Edits to a minibinder against a Gordonia endonuclease domain-containing protein

The target was an endonuclease domain-containing protein from Gordonia.

Target sequence: MTTEKLCKECGAPDARWPGPRCYSHHARRKRAMAAQSHRRHVQRAYDLADGEYDRLLVAQGGRCAICLRRPPRNRRLAVDHDHDTGEVRGLLCTDCNRILLGRWSLAALRRAIAYLTNPPTRDILTPEAEQC

Starting binder: MTLKEQFEQEKRRVKRNARRNMRAAMATGDFRVILIADTQGLIASAELELAMVRSEPPTEIRREVEAEILADLAMLREDLAMVRSQ

Backbone model:
């Protein structure tokens, strides 16, 4: 090696990123390591084989089962489970898992749907056409 | 300040701004506001990563990583548009 940094993967000079790799190889390696770490965590936490997580992900089209958003490649959907039964229910983004389901009970969510479907004003206020 | 130091400083700024924006969004209690803030934070992070990749000489790996980030950005921008159209 010389005084100029060379990427250990591709030999590119002047990589300008800290460590032994250019930024692009560093980024790829970081994503691969994160994917492996996540698979190990999921297997331990939920007694799932690596193939089972991937099958769920394919079945959901790569999207959160509630909001239908796809995570970028550097973020993964969380495994959601029933705390009482241990049942794995599906894969959710952090927002749906922690914020939506973490803050609102099933009963509250049902009431929110009922509210939006038949808001109280329809029983009290003059419907639509008379005012236009 | 070196380019590397500028990039690391910008990474910290982007992360800090995303956390601040998420806290503000969560304080509203509005699920749509929260989803928008989360998506915007992901976009900002991907845009910064794209800028870093583009600062490198054109290599095959740079082209591949750049394409992956652009695919992420397209998906995130579509997701943002979908949330806003509700």
């Amino acid at each position: 090696m010389t005084t100029e940094k060379l990427c250990k993967e591709c030999g590119a000079p002047d990589a300008r990123w800290p460590g032994p790799r250019c930024y692009s190889h560093h980024a790829r390696r970081k994503r691969a390591m994160a994917a492996q770490s996540h698979r190990r965590h999921v297997q331990r936490a939920y007694d799932l084989a690596d193939g089972e997580y991937d099958r769920l992900l394919v079945a959901q089209g790569g999207r959160c089962a509630i909001c239908l958003r796809r995570p970028p490649r550097n973020r993964r959907l969380a495994v959601d489970h029933d705390h009482d039964t241990g049942e794995v229910r599906g894969l959710l983004c952090t927002d749906c898992n922690r914020i939506l389901l973490g803050r609102w009970s099933l009963a509250a969510l049902r009431r929110a749907i009922a509210y939006l479907t038949n808001p109280p004003t329809r029983d009290i206020l003059t419907p639509e056409a008379e005012q236009c | 300040m070196t380019l590397k130091e500028q990039f690391e400083q910008e990474k910290r700024r982007v992360k800090r701004n995303a956390r601040r924006n998420m806290r503000a969004a969560m304080a509203t209690g509005d699920f749509r506001v929260i989803l928008i803030a989360d998506t915007q934070g992901l976009i900002a992070s991907a845009e910064l990563e794209l800028a870093m990749v583009r600062s490198e000489p054109p290599t095959e790996i740079r082209r591949e990583v750049e394409a992956e980030i652009l695919a992420d950005l397209a998906m995130l921008r579509e997701d943002l548009a979908m949330v806003r159209s509700q």

All structures and effects on binding described here were computed, and none was measured.

1. We began with D79Q, in the binder's third helix, where the aspartate only grazed target R69. This variant was predicted to bind much more tightly, and the edit was carried forward. The glutamine packed against target R69 and R70 and hydrogen-bonded to the R70 backbone, while binder L76 came to rest on target P72. Its extra reach and its amide, which can donate hydrogen bonds, probably suited this loop better than a short carboxylate did.

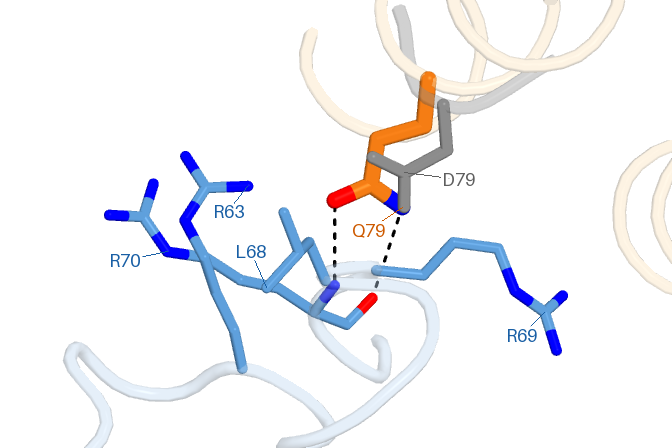
D79Q near target R63, L68, R69 and R70, with the old side chain gray, the new one orange and the target's residues blue. Dashes in these pictures mark polar contacts in a single prediction; the text counts only contacts that most of the models share.

2. Next came E49Q+V65D. Binder E49, in the second helix, had packed on target Y23, and V65, in the third, on target S24. The modelled interface deteriorated sharply. D65 hydrogen-bonded to target S24 and formed salt bridges with R28 and R73, but Q49 hardly reached Y23, and binder M26 and F31 lost their packing around target D95, C96 and I99. Those losses may have outweighed the new polar contacts, though neither edit was tested alone.

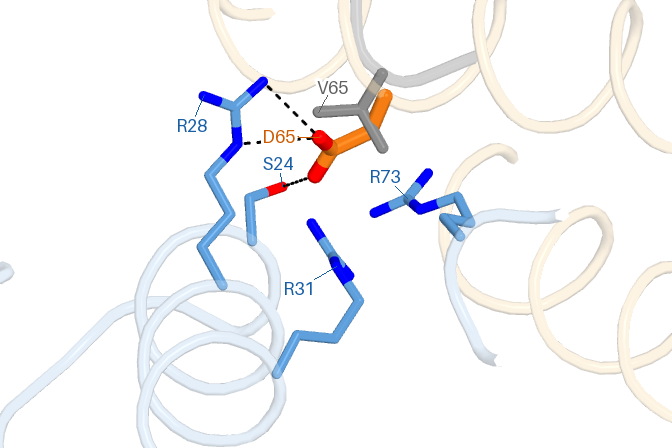
V65D near target S24, R28, R31 and R73, with the old binder laid onto the new pose.

3. M75V changed a third-helix methionine that lay against target R70 and P72. The edit was expected to hurt considerably. Valine only brushed R70, and binder L42 also came away from target P72, although binder D72 gained a salt bridge with target R31. A short, branched side chain probably could not span the gap to this loop as the flexible methionine had.

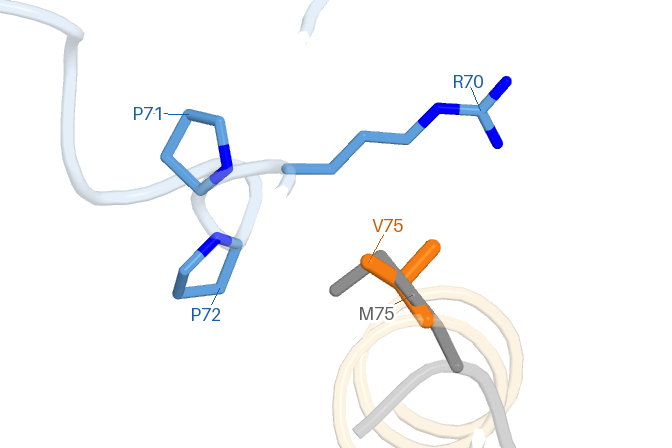
M75V beside target R70, P71 and P72.

4. In the binder's first helix, L3S replaced a leucine that rested on target R16. Predicted binding stayed about the same, and the edit was not kept. Serine made almost no contact with R16, which suggested that the leucine's packing had contributed little.

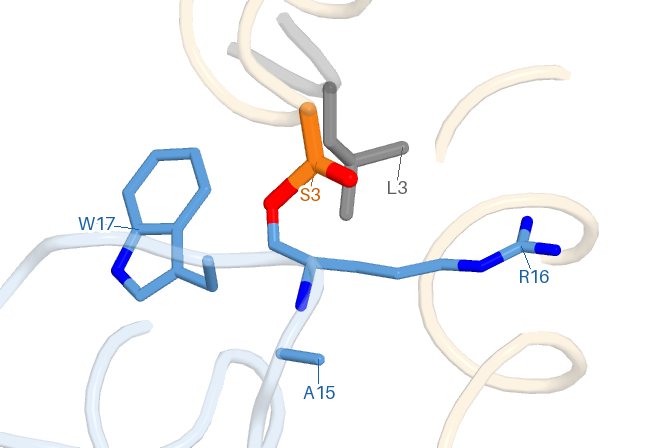
L3S beside target A15, R16 and W17.

5. F31Y+E68Q altered two helices at once. Binder F31, in the second, had nestled against target D95, C96, I99 and L100, while E68, in the third, formed salt bridges with target R28, R31 and R73. The pair was expected to reduce affinity greatly, and no reliable complex emerged. An added hydroxyl may have been unwelcome on a largely nonpolar patch, or the arginines may have needed a negative partner. This variant could not separate the two explanations.

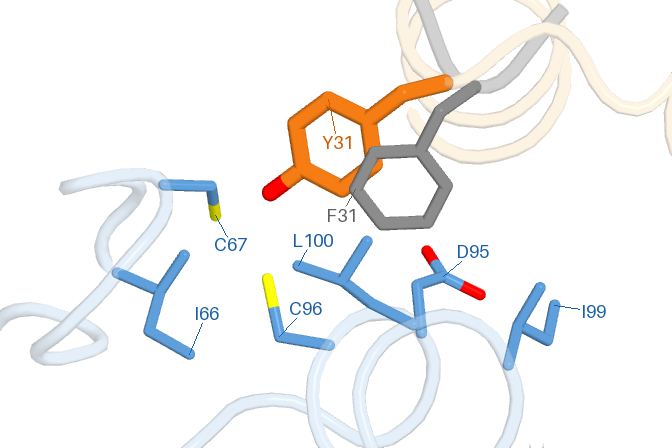
F31Y near target I66, C67, D95, C96, I99 and L100, with the variant laid onto the earlier design's pose.

6. We then looked at K4M+D72Y. Binder K4, in the first helix, had touched target P18. Binder D72, in the third, packed on target P72 and R73, engaging R73 through both a salt bridge and a backbone hydrogen bond. The variant was predicted to bind far more weakly, with no trustworthy placement on the target. Swapping that compact acid for a bulky, neutral ring was a plausible cause, but a share for K4M could not be excluded.

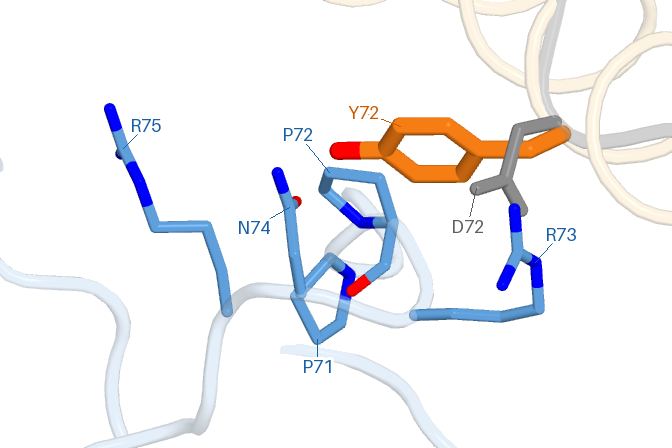
D72Y near target P71, P72, R73, N74 and R75, with the variant laid onto the earlier design's pose.

7. I61V+D72S shortened two side chains in the third helix. Binder I61 had packed on target S24, H25 and R28, and D72 had held target P72 and R73. These edits were predicted to weaken binding severely, and the binder's position was again uncertain. Serine and tyrosine differ greatly in size but both lack the aspartate's charge, so its pairing with R73 may have mattered. The evidence was indirect, since each came with another edit, and valine may also have loosened the packing at 61.

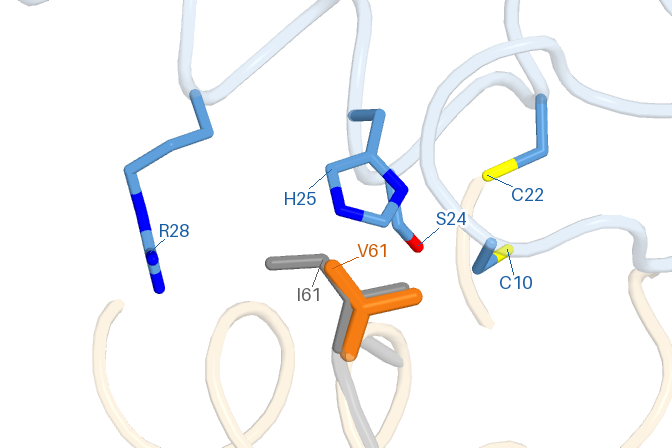
I61V near target C10, C22, S24, H25 and R28, with the variant laid onto the earlier design's pose.

8. L3R returned to the first-helix leucine that lay on target R16. The edit was expected neither to help nor to hurt appreciably, and it was set aside. The arginine packed on target W17 instead, as did binder K4. With leucine, serine and arginine faring alike, position 3 appeared indifferent to both size and charge.

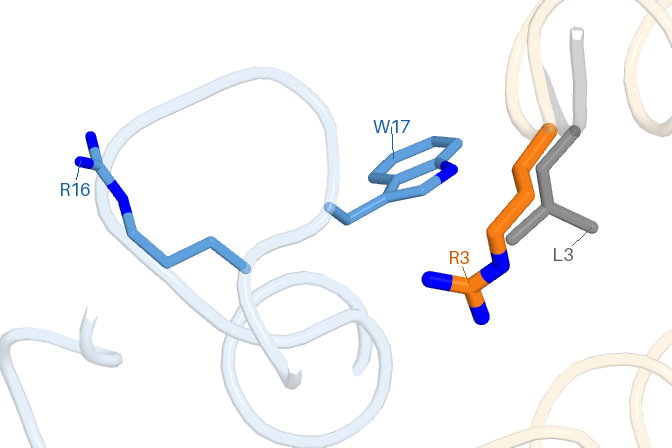
L3R beside target R16 and W17.

9. D38Y fell in the second helix, where the aspartate formed a salt bridge with target R69 and also sat against the like-charged target D95. Here the modelled interface deteriorated drastically, leaving no dependable pose to inspect. Tyrosine removed a possible repulsion, but it also gave up the salt bridge and may have been too large for the space.

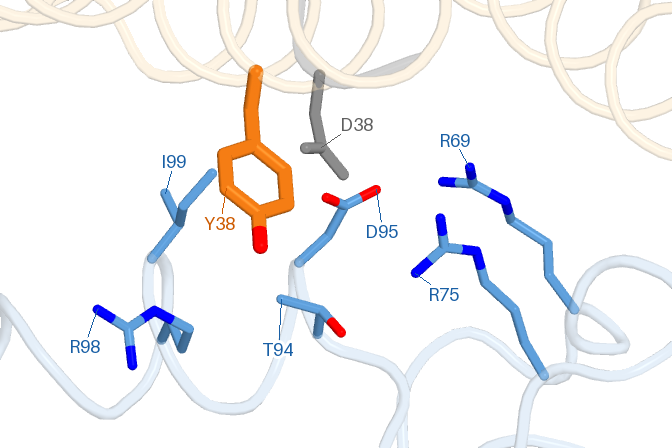
D38Y among target R69, R75, T94, D95, R98 and I99.

10. In L35F+T59I, the binder's second-helix leucine had packed on target D95, and its loop threonine had just skimmed target A12. The combination was expected to reduce affinity. F35 reached target R69 as well as D95, and I59 packed on A12, but binder D38 lost its salt bridge with R69 and its contact with D95. The larger ring may have disturbed that neighbouring arrangement, although the edits were not separated.

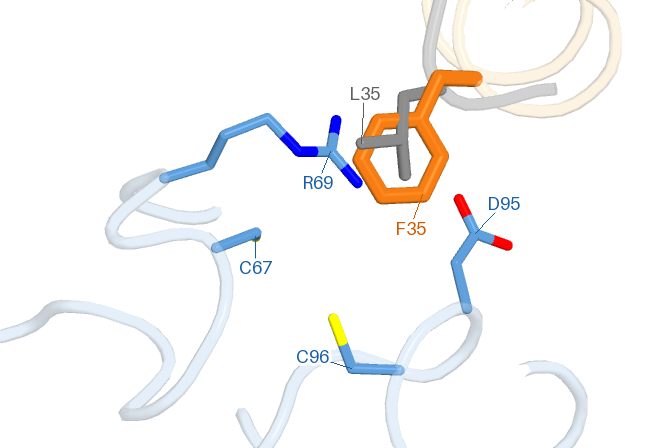
L35F beside target C67, R69, D95 and C96.

11. D38G removed the binder side chain that paired with target R69 and abutted D95. This variant was predicted to bind more weakly. Glycine scarcely met either residue, and new contacts from binder L35 to target C67 and R69 did not compensate. Since both a large and a tiny replacement had fared worse, the aspartate's salt bridge seemed worth the nearby like charge. Glycine may also have made the helix less stable.

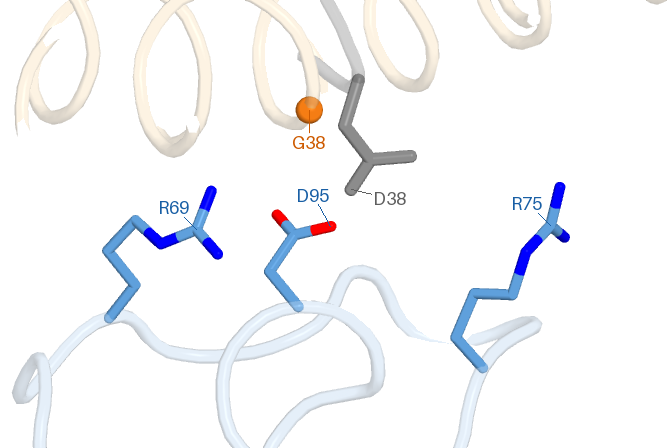
D38G beside target R69, R75 and D95.

12. D38S+Q79M changed two binder residues facing target R69. D38 had supplied the salt bridge, while Q79 packed on target R69 and R70 and hydrogen-bonded to the R70 backbone. Together the edits were expected to hurt badly, and the complex could not be modelled with confidence. Serine lacks the charge and methionine lacks the amide, so the binder probably lost its polar hold on this loop from both sides. How much each edit cost remained unknown.

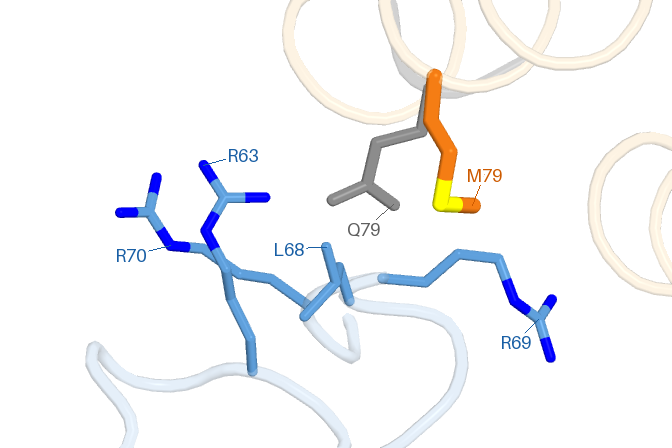
Q79M near target R63, L68, R69 and R70, with the variant laid onto the earlier design's pose.

13. R62N+I69T involved two third-helix residues. Binder R62 had only slight contact with target S24, and I69 had no consistent partner. The modelled interface improved, and this variant became the best design so far, carrying both edits forward with D79Q. N62 remained marginal, but T69 hydrogen-bonded to target R73. Binder E49 also gained a salt bridge with R73, and K4 packed on target W17. A fuller polar network around R73 may have helped, as may removing a positive charge near an arginine-rich surface, but neither edit could be credited alone.

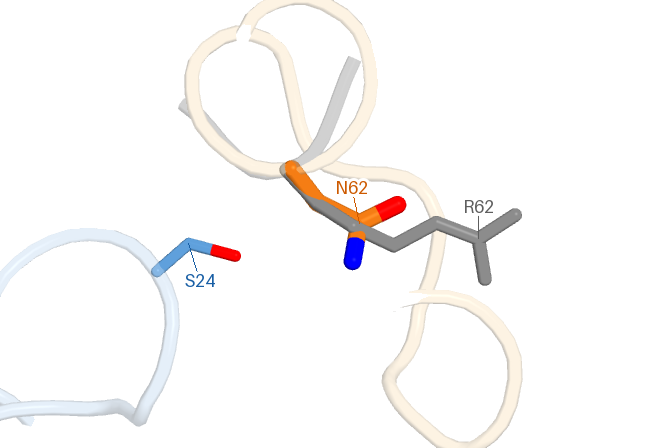
R62N beside target S24.

14. On that new background, N62F replaced the binder asparagine that lightly touched target S24. The edit was predicted to weaken binding substantially. Phenylalanine made no better contact with S24, and binder E56 lost its packing on target Y23. The ring may have unsettled the nearby binder loop, but the contacts did not explain so large an effect.

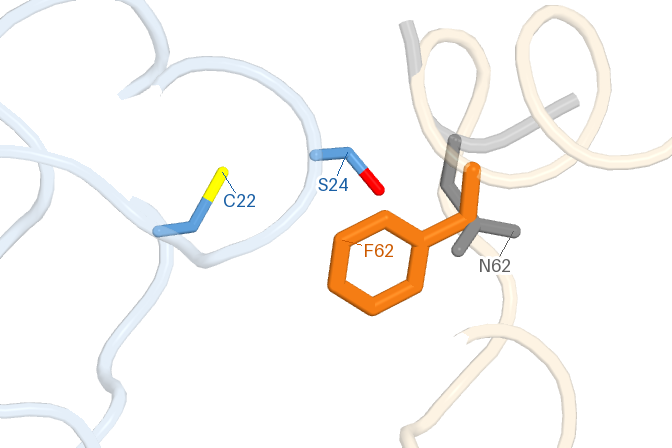
N62F beside target C22 and S24.

15. K4P altered the first-helix lysine, which by then packed on target W17 and P18. Expected affinity was essentially unchanged, and the lysine was retained. The proline lay against target R16 instead. Proline often disrupts helices, but it is more easily accommodated in the first turn, which may be why it was tolerated here.

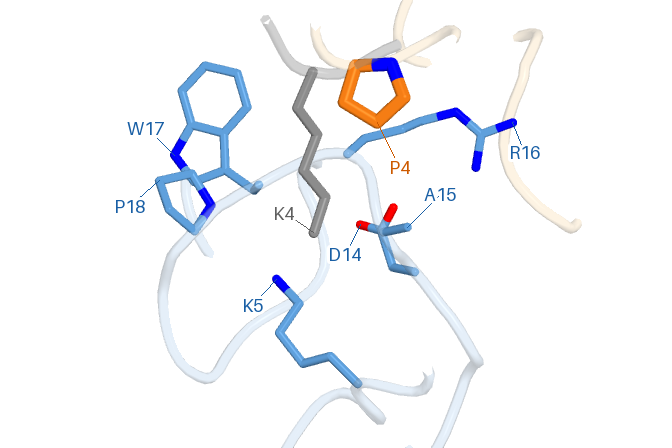
K4P near target K5, D14, A15, R16, W17 and P18.

16. T59A+M75V paired an edit in the binder's loop, where threonine hardly touched target A12, with one at the methionine packed on target R70 and P72. The variant was predicted to bind much more weakly and yielded no convincing pose. M75V alone had already been very costly on the earlier background, so it was the likelier cause. The effect of T59A remained unresolved.

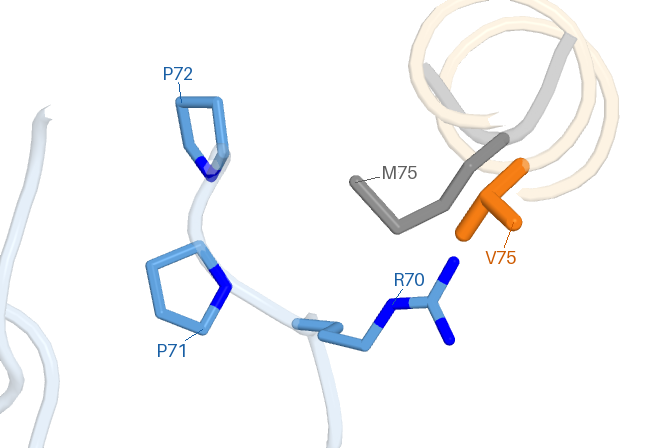
M75V beside target R70, P71 and P72.

17. I34V+L42H lay in the second helix. Binder I34 had packed on target I99, and L42 on target P72 and R75. The modelled interface neither improved nor deteriorated noticeably, and the pair was not adopted. Valine largely withdrew from I99, while histidine kept the leucine's partners, perhaps because its ring covered a similar surface. Binder Q79 gained packing on target R70, and M75 left target P72 but remained against R70. These small shifts may have balanced out.

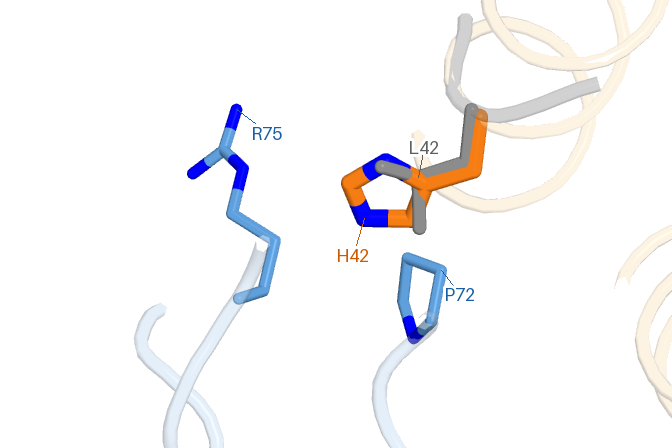
L42H beside target P72 and R75.

The best design overall was variant 13, which carried D79Q+R62N+I69T. It was predicted to bind much more tightly than the starting design, and its interface was modelled with confidence.

Final binder: MTLKEQFEQEKRRVKRNARRNMRAAMATGDFRVILIADTQGLIASAELELAMVRSEPPTEINREVEAETLADLAMLREQLAMVRSQ

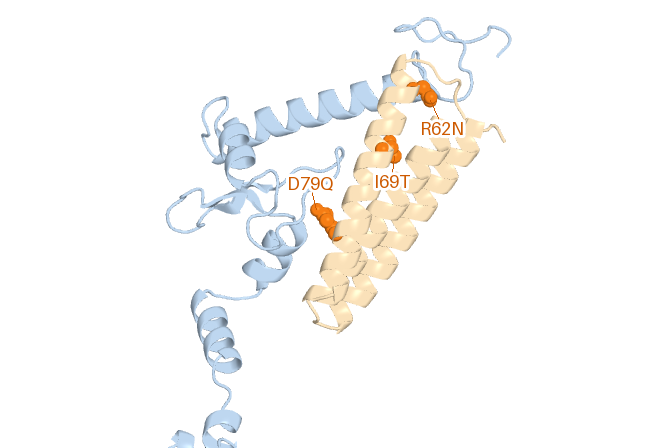
The whole final complex, with the target pale blue, the binder pale orange and the side chains that differ from the start as orange spheres.

For this target, the predictions favored a close fit along the arginine-rich loop from R69 to R75. The clearest evidence came from single edits in the binder. Position 79 preferred glutamine to aspartate, apparently to reach the loop's backbone. Position 75 preferred a long, flexible methionine to valine, and position 38 preferred a compact acid facing target R69 and R75 to either tyrosine or glycine.

Combined edits gave less direct support for the binder's acids E49, E68 and D72 and the hydroxyl of T69, which together surrounded target R73 and reached R28 and R31. They also pointed toward keeping binder F31 on the nonpolar patch around target I99 and L100, and I61 against target S24, H25 and R28. Binder positions 3 and 4 were permissive, and valine at 34 with histidine at 42 was tolerated.

The predictions argued against neutralizing the binder's arginine-facing acids, shortening M75, or placing a bulky aromatic ring at 38 or 62. They also gave no reward for extra salt bridges or packing when established contacts elsewhere were lost.